The target is holo-[acyl-carrier-protein] synthase from the Terrabacteria group, the enzyme that attaches a phosphopantetheine arm to acyl carrier protein.

Target sequence: MIYGIGIDITNIDRFKALHNPTSFIKKVLTDKEQAELAGKSGQRAYEFLAGHFSVKESYSKAYGTGLGKKLNFQDIEVEYDDNGRPVISNHPFAGVAHVSISHSKHHVVTQVILEGD

Starting minibinder, 93 residues: GYDEAARALRRLYERTKREIARIAEKYDYDEVPRLTRDAAEAGDRGDREDLESLHDLIRIQARFAESESDGNPDLQKLLRILREFAEAIRRLI

Predicted structure:
Amino acid sequence: MIYGIGIDITNIDRFKALHNPTSFIKKVLTDKEQAELAGKSGQRAYEFLAGHFSVKESYSKAYGTGLGKKLNFQDIEVEYDDNGRPVISNHPFAGVAHVSISHSKHHVVTQVILEGD
Amino acid sequence: GYDEAARALRRLYERTKREIARIAEKYDYDEVPRLTRDAAEAGDRGDREDLESLHDLIRIQARFAESESDGNPDLQKLLRILREFAEAIRRLI
Repeated sequence: MIYGIGIDITNIDRFKALHNPTSFIKKVLTDKEQAELAGKSGQRAYEFLAGHFSVKESYSKAYGTGLGKKLNFQDIEVEYDDNGRPVISNHPFAGVAHVSISHSKHHVVTQVILEGD
Repeated sequence: GYDEAARALRRLYERTKREIARIAEKYDYDEVPRLTRDAAEAGDRGDREDLESLHDLIRIQARFAESESDGNPDLQKLLRILREFAEAIRRLI
């Protein structure tokens, strides 16, 4: 049964305006995600940052609490499977989290569906 | 009008900049002092494209403060300040 659905659109170019992205990276990405970011540069790095931020926003909308008291960015971890598809590998919801990511040159759109029993 | 809203944004910045600096250093919000200063300056010169970008970035910082604010009066204060900036900028765009 669908517990919740969340969608987010995020402007990738806004991330290029960060003068010091370190604090953003530490607040949004888990240690594993930060390690994966280290192998990326340029547009790919901004897409990675924007995409992960957007997935976690979509997750928070699907979860129904928003970010804050019961849900932080660090509670949600995104990985990619052998086919390159995104998977939410760690998260607090006691069910399945489905995720999809699409992007254009300037924007990323993400959707999360939380499916419970 | 626009000019009154831009002056309100400038006054908000002047009123809050010291608390912003204190909290930003303590909790690693390094972009916030610059974003809030740049917003007041963009408001003064009527740069709506810059204001739209700054609005987005300030709202992201507010999401960070919100996510970390439980049990933390400093971050609760920063969240309120960032929301005031977001609303002040919205009136200019």

The site spans helices and loops, with hydrophobic target residues such as L18, F24, V28, F53 and F73 alongside the charged R14, K27 and E57. The binder meets it mainly through helix 3, while helix 2 reaches the target loop around H19. All structures here are computed rather than measured, as is every gain, loss or lack of change.

Might the D56→F mutant be expected to bind the target more poorly?

No; it is predicted to bind far better. The helix 3 aspartate forms a salt bridge with target R14, whereas phenylalanine lies against R14, F15 and F53. The binder also shifts, pairing its E52 with target R14 and bringing its L57 onto target A17 and L18. Covering this aromatic patch is probably worth more than the original charge pair. This mutant becomes the working design.

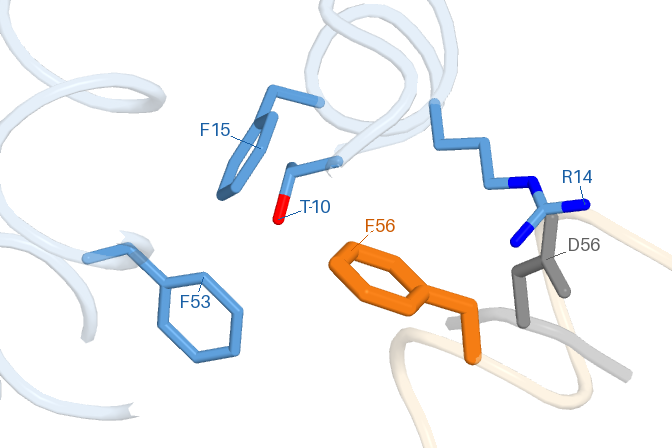
D56→F with target T10, R14, F15 and F53, showing the old side chain in gray, the new in orange and target residues in blue. Here and below, any dashes link polar atoms that lie close in one sampled model; the text follows the consensus of the predictions, so the two can differ.

Is L57→Y a weaker or stronger partner for the target?

Much weaker, by prediction. Leucine on helix 3 rests against target A17 and L18, but tyrosine yields no reliable model of the complex. Its larger, polar-tipped ring may fit that surface badly. Leucine stays.

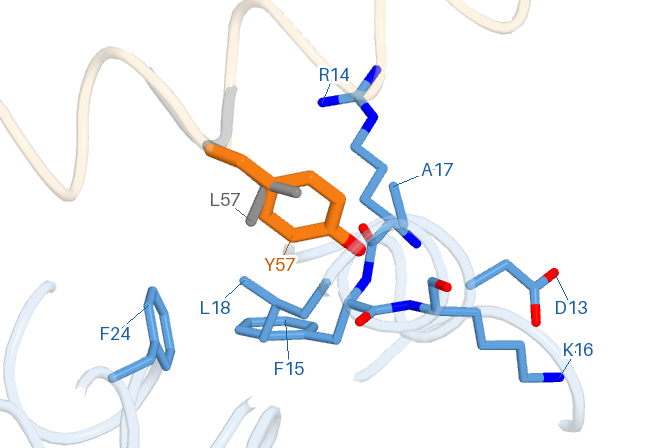
L57→Y laid onto the working design's pose, near target F15, A17, L18 and F24.

What is the expected effect of L57→P on binding?

A large decrease. Proline keeps no steady hold where leucine meets target A17 and L18, and it probably distorts the helix. The pose moves: binder Y29 and E31 lose contacts, and although binder R63 reaches target F73, binder R59 comes near the likewise positive target R14. The mutation is dropped.

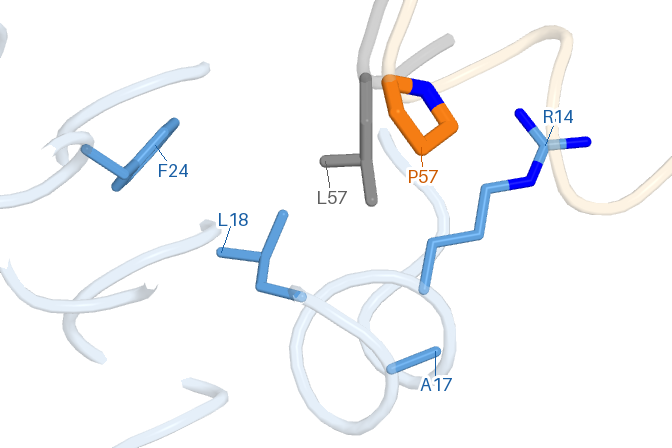
L57→P with target R14, A17, L18 and F24.

Might Q61→A be expected to weaken binding?

No; better binding is predicted. Either side chain at this helix 3 position only grazes target F24. With alanine, however, binder E31 reaches that ring, and binder L35 settles on target L18 and F24. Trimming the glutamine may let helix 2 approach more closely. The working design now carries D56→F + Q61→A.

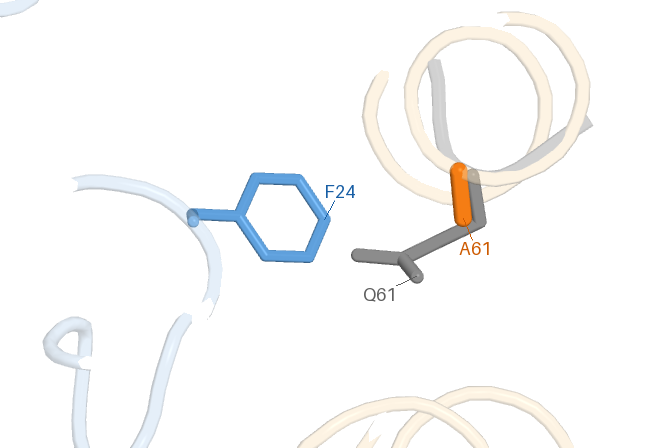
Q61→A beside target F24.

Does F64→W make a weaker or stronger partner?

A far weaker one, as modelled. From helix 3, phenylalanine nestles among target F24, K27, V28 and F73. Tryptophan keeps only F24 and K27, and helix 2 loses contacts with target L18 and H19. The double ring seems too bulky for the pocket, so phenylalanine remains.

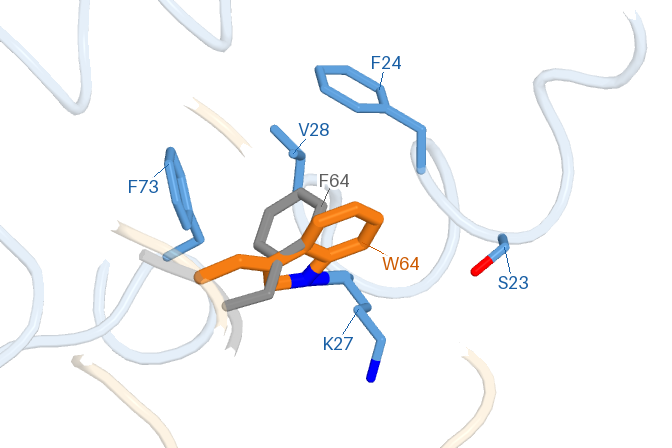
F64→W with target S23, F24, K27, V28 and F73.

How is L57→F expected to affect binding?

It is expected to diminish it sharply. In the working design, leucine now touches target F15, A17, L18 and F24. Phenylalanine exchanges A17 for R14, while binder E31 and L35 both lose target L18. A flat ring apparently fits less well than branched leucine, and it is not kept.

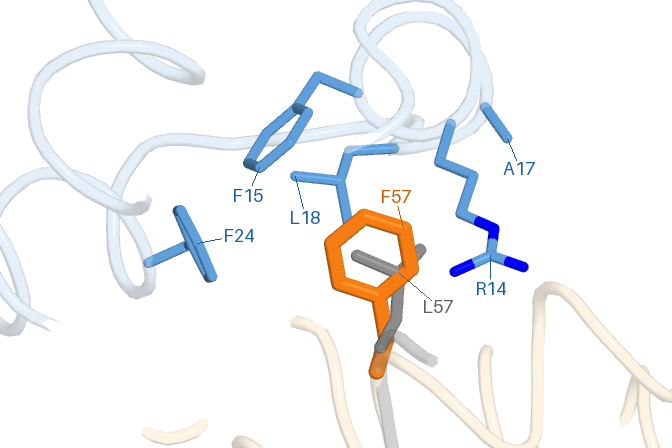
L57→F with target R14, F15, A17, L18 and F24.

Might D30→G be expected to bind more poorly?

No; predicted binding is similar. This binder loop position only brushes target S23 with or without a side chain, suggesting that aspartate contributes little. Binder E31 loses its packing against target H19 at no evident cost. The working design is unchanged.

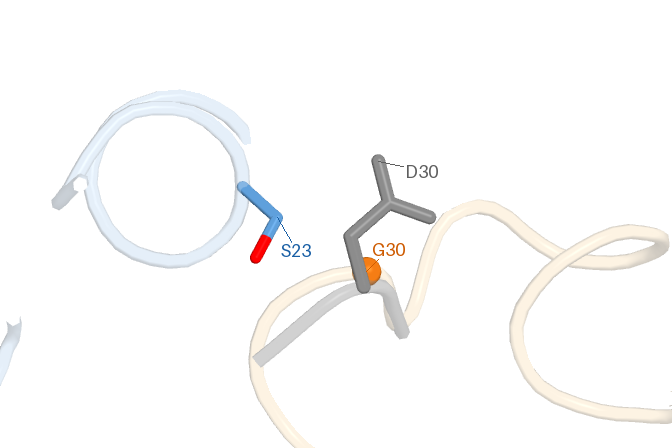
D30→G beside target S23.

Is E52→W a weaker or stronger partner?

Apparently neither, in the computation. The helix 3 glutamate can pair with target R14, but here the contact is marginal, as is tryptophan's. Binder R34 gains a hydrogen bond to the backbone of target A17, while binder L35 loses target L18, perhaps an even trade. Glutamate stays.

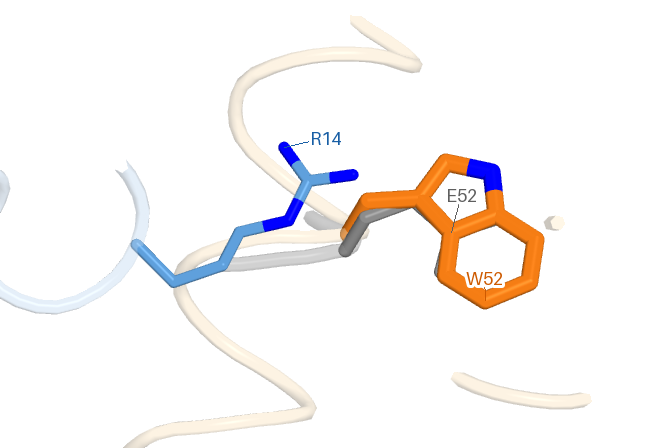
E52→W beside target R14.

What effect is D50→L expected to have?

It is expected to enhance binding. Aspartate at this helix 3 position has no lasting target contact, and leucine only skims target A17, so contacts hardly explain the gain. Leucine's greater preference for helices may help. The working design becomes D50→L + D56→F + Q61→A.

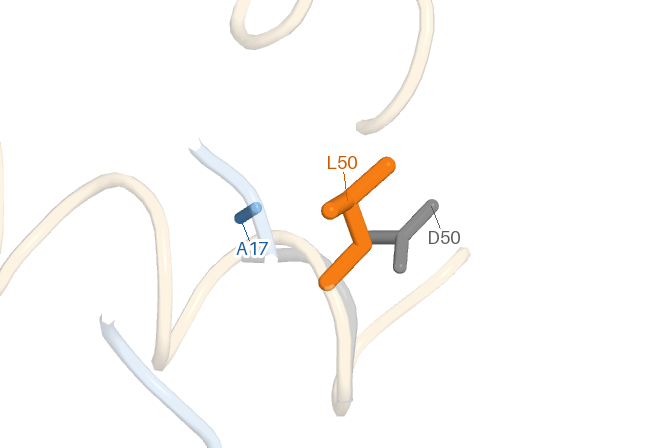
D50→L beside target A17.

Might E66→S bind the target more poorly?

Yes, much poorer binding is expected. The helix 3 glutamate lies along target loop residues G68 and K69, and the serine mutant cannot be placed with confidence. Serine may lack the reach, or the negative charge that suits a nearby lysine. It is not carried forward.

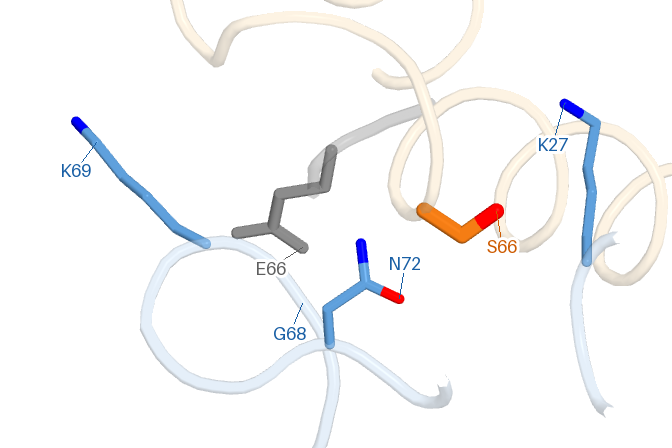
E66→S laid onto the working design's pose, near target K27, G68, K69 and N72.

Does R34→T weaken or strengthen the pairing?

It is predicted to weaken it greatly. Arginine on helix 2 leans against target H19, while threonine leaves the binder's placement uncertain. A short, branched side chain probably cannot span the gap, and it is less comfortable in a helix. Arginine is retained.

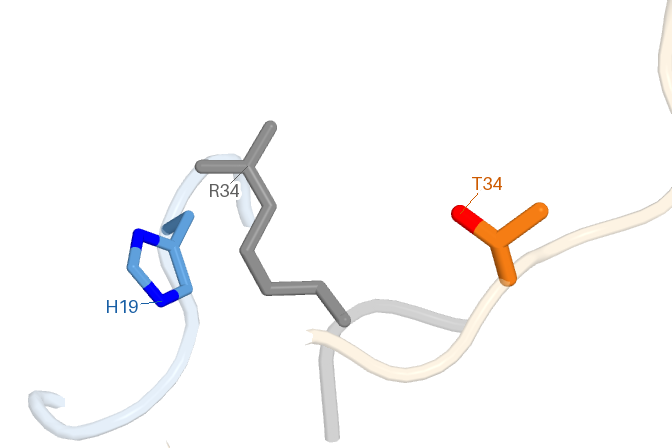
R34→T laid onto the working design's pose, near target H19.

In short, what should D38→S do to binding?

A steep decline is predicted. Neither residue at this helix 2 position touches the target consistently, yet binder E31 loses both its packing and its backbone hydrogen bond at target H19. The effect looks indirect: aspartate may steady the helix by pairing with binder R34, one turn away. Aspartate stays.

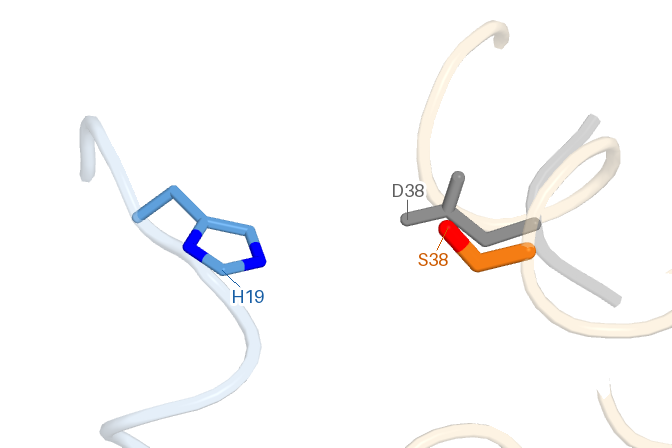
D38→S with target H19.

Would poorer binding be expected from L35→A?

Yes, far poorer binding is predicted. Leucine extends from helix 2 to target L18 and F24, and alanine falls short of both. Binder E31, S53 and L57 also lose contacts, suggesting that this leucine supports the packing of both helices. The working design keeps it.

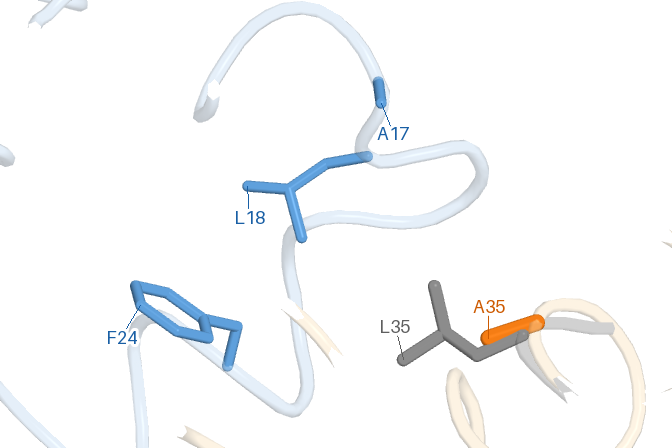
L35→A with target A17, L18 and F24.

Is S53→Q a weaker or stronger partner for the target?

Much weaker, the modelling suggests. Both side chains touch target R14 from helix 3, but with glutamine the salt bridge between binder E52 and that arginine disappears. The longer side chain may crowd the area, though the lost bridge alone hardly accounts for so large a drop. Serine remains.

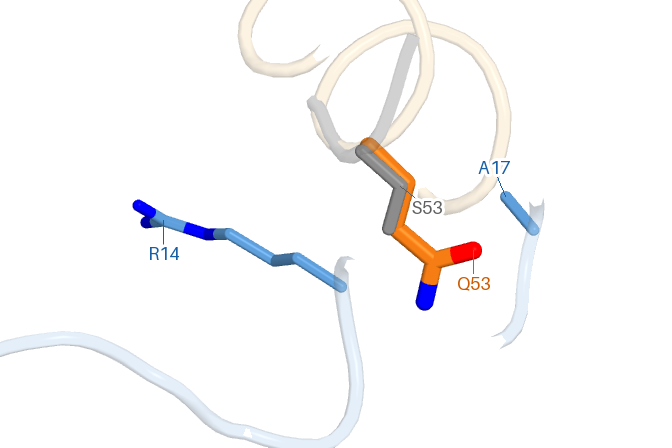
S53→Q with target R14 and A17.

What is the expected effect of L57→M?

Binding is expected to fall substantially. Methionine keeps leucine's contacts with target F15, L18 and F24, losing only A17. That small difference does not fully explain the result, but together with tyrosine, proline and phenylalanine it suggests that leucine's particular shape matters. The mutation is set aside.

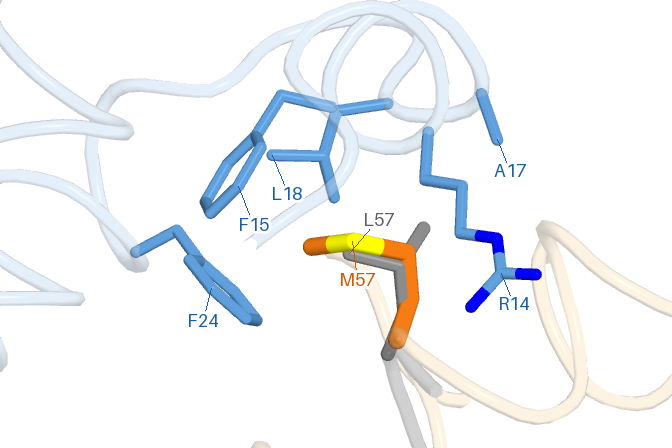
L57→M with target R14, F15, A17, L18 and F24.

Might the E49→Y mutant bind more poorly?

Yes, predicted binding is far worse. This helix 3 glutamate has no stable contact with the target, and tyrosine gives no dependable pose, so the contacts offer no explanation. Glutamate is kept.

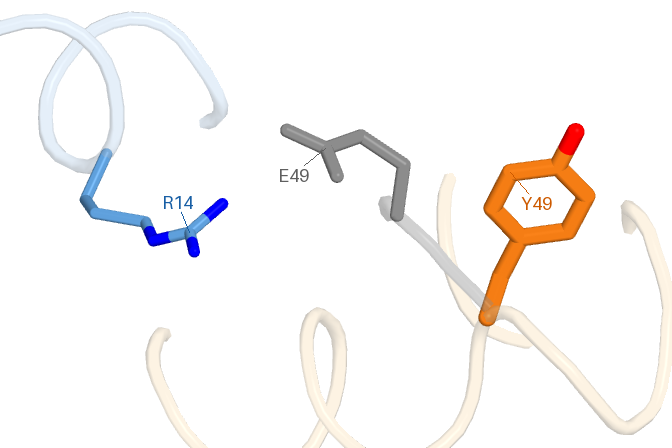
E49→Y laid onto the working design's pose, near target R14.

Is R63→H a weaker or stronger partner?

Neither, by prediction. Arginine on helix 3 forms a salt bridge with target E57. Histidine instead rests on target L67 and hydrogen-bonds to its backbone, which seems to compensate. The working design retains arginine.

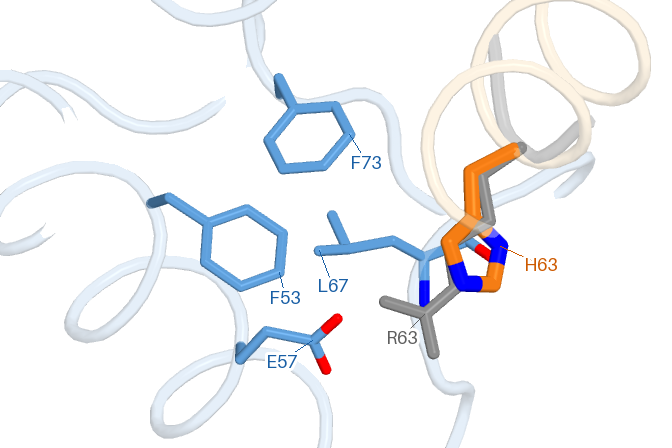
R63→H with target F53, E57, L67 and F73.

The best design overall is D50→L + D56→F + Q61→A. It is predicted to bind far better than the start, with a confidently modelled interface.

Final sequence: GYDEAARALRRLYERTKREIARIAEKYDYDEVPRLTRDAAEAGDRGDRELLESLHFLIRIAARFAESESDGNPDLQKLLRILREFAEAIRRLI

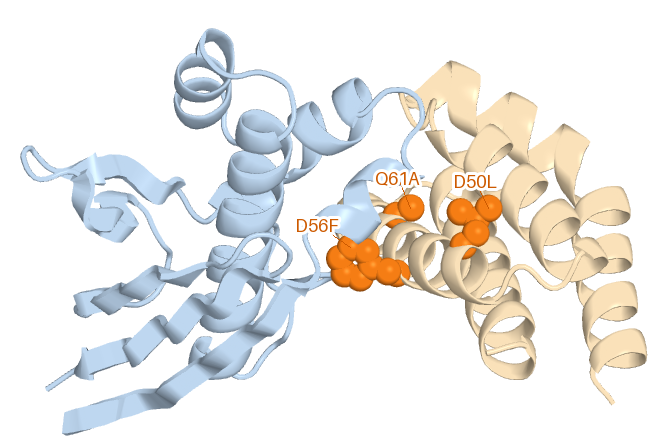
The final complex, with the target pale blue, the binder pale orange and side chains that differ from the start as orange spheres.

The predictions favor a closely fitted hydrophobic face on the binder. It has phenylalanine at 56 against target R14, F15 and F53, and phenylalanine at 64 among target F24, K27, V28 and F73. Leucines at 35 and 57 cover target L18 and F24, and the untested binder I60 meets target F15, F24 and F53. Beside this core, the binder does best with small residues at 53 and 61 and leucine at 50.

Around the rim, the models favor long polar side chains: binder E31 and R34 at target H19, and binder E66 at target G68 and K69. Binder E52, R63 and E68 pair with target R14, E57 and K27, although 52 tolerates tryptophan and 63 histidine. The predictions argue against replacing binder L57, enlarging 53 or 64, or shortening 34, 35 or 66. They also favor keeping binder D38 and E49, even though neither steadily touches the target.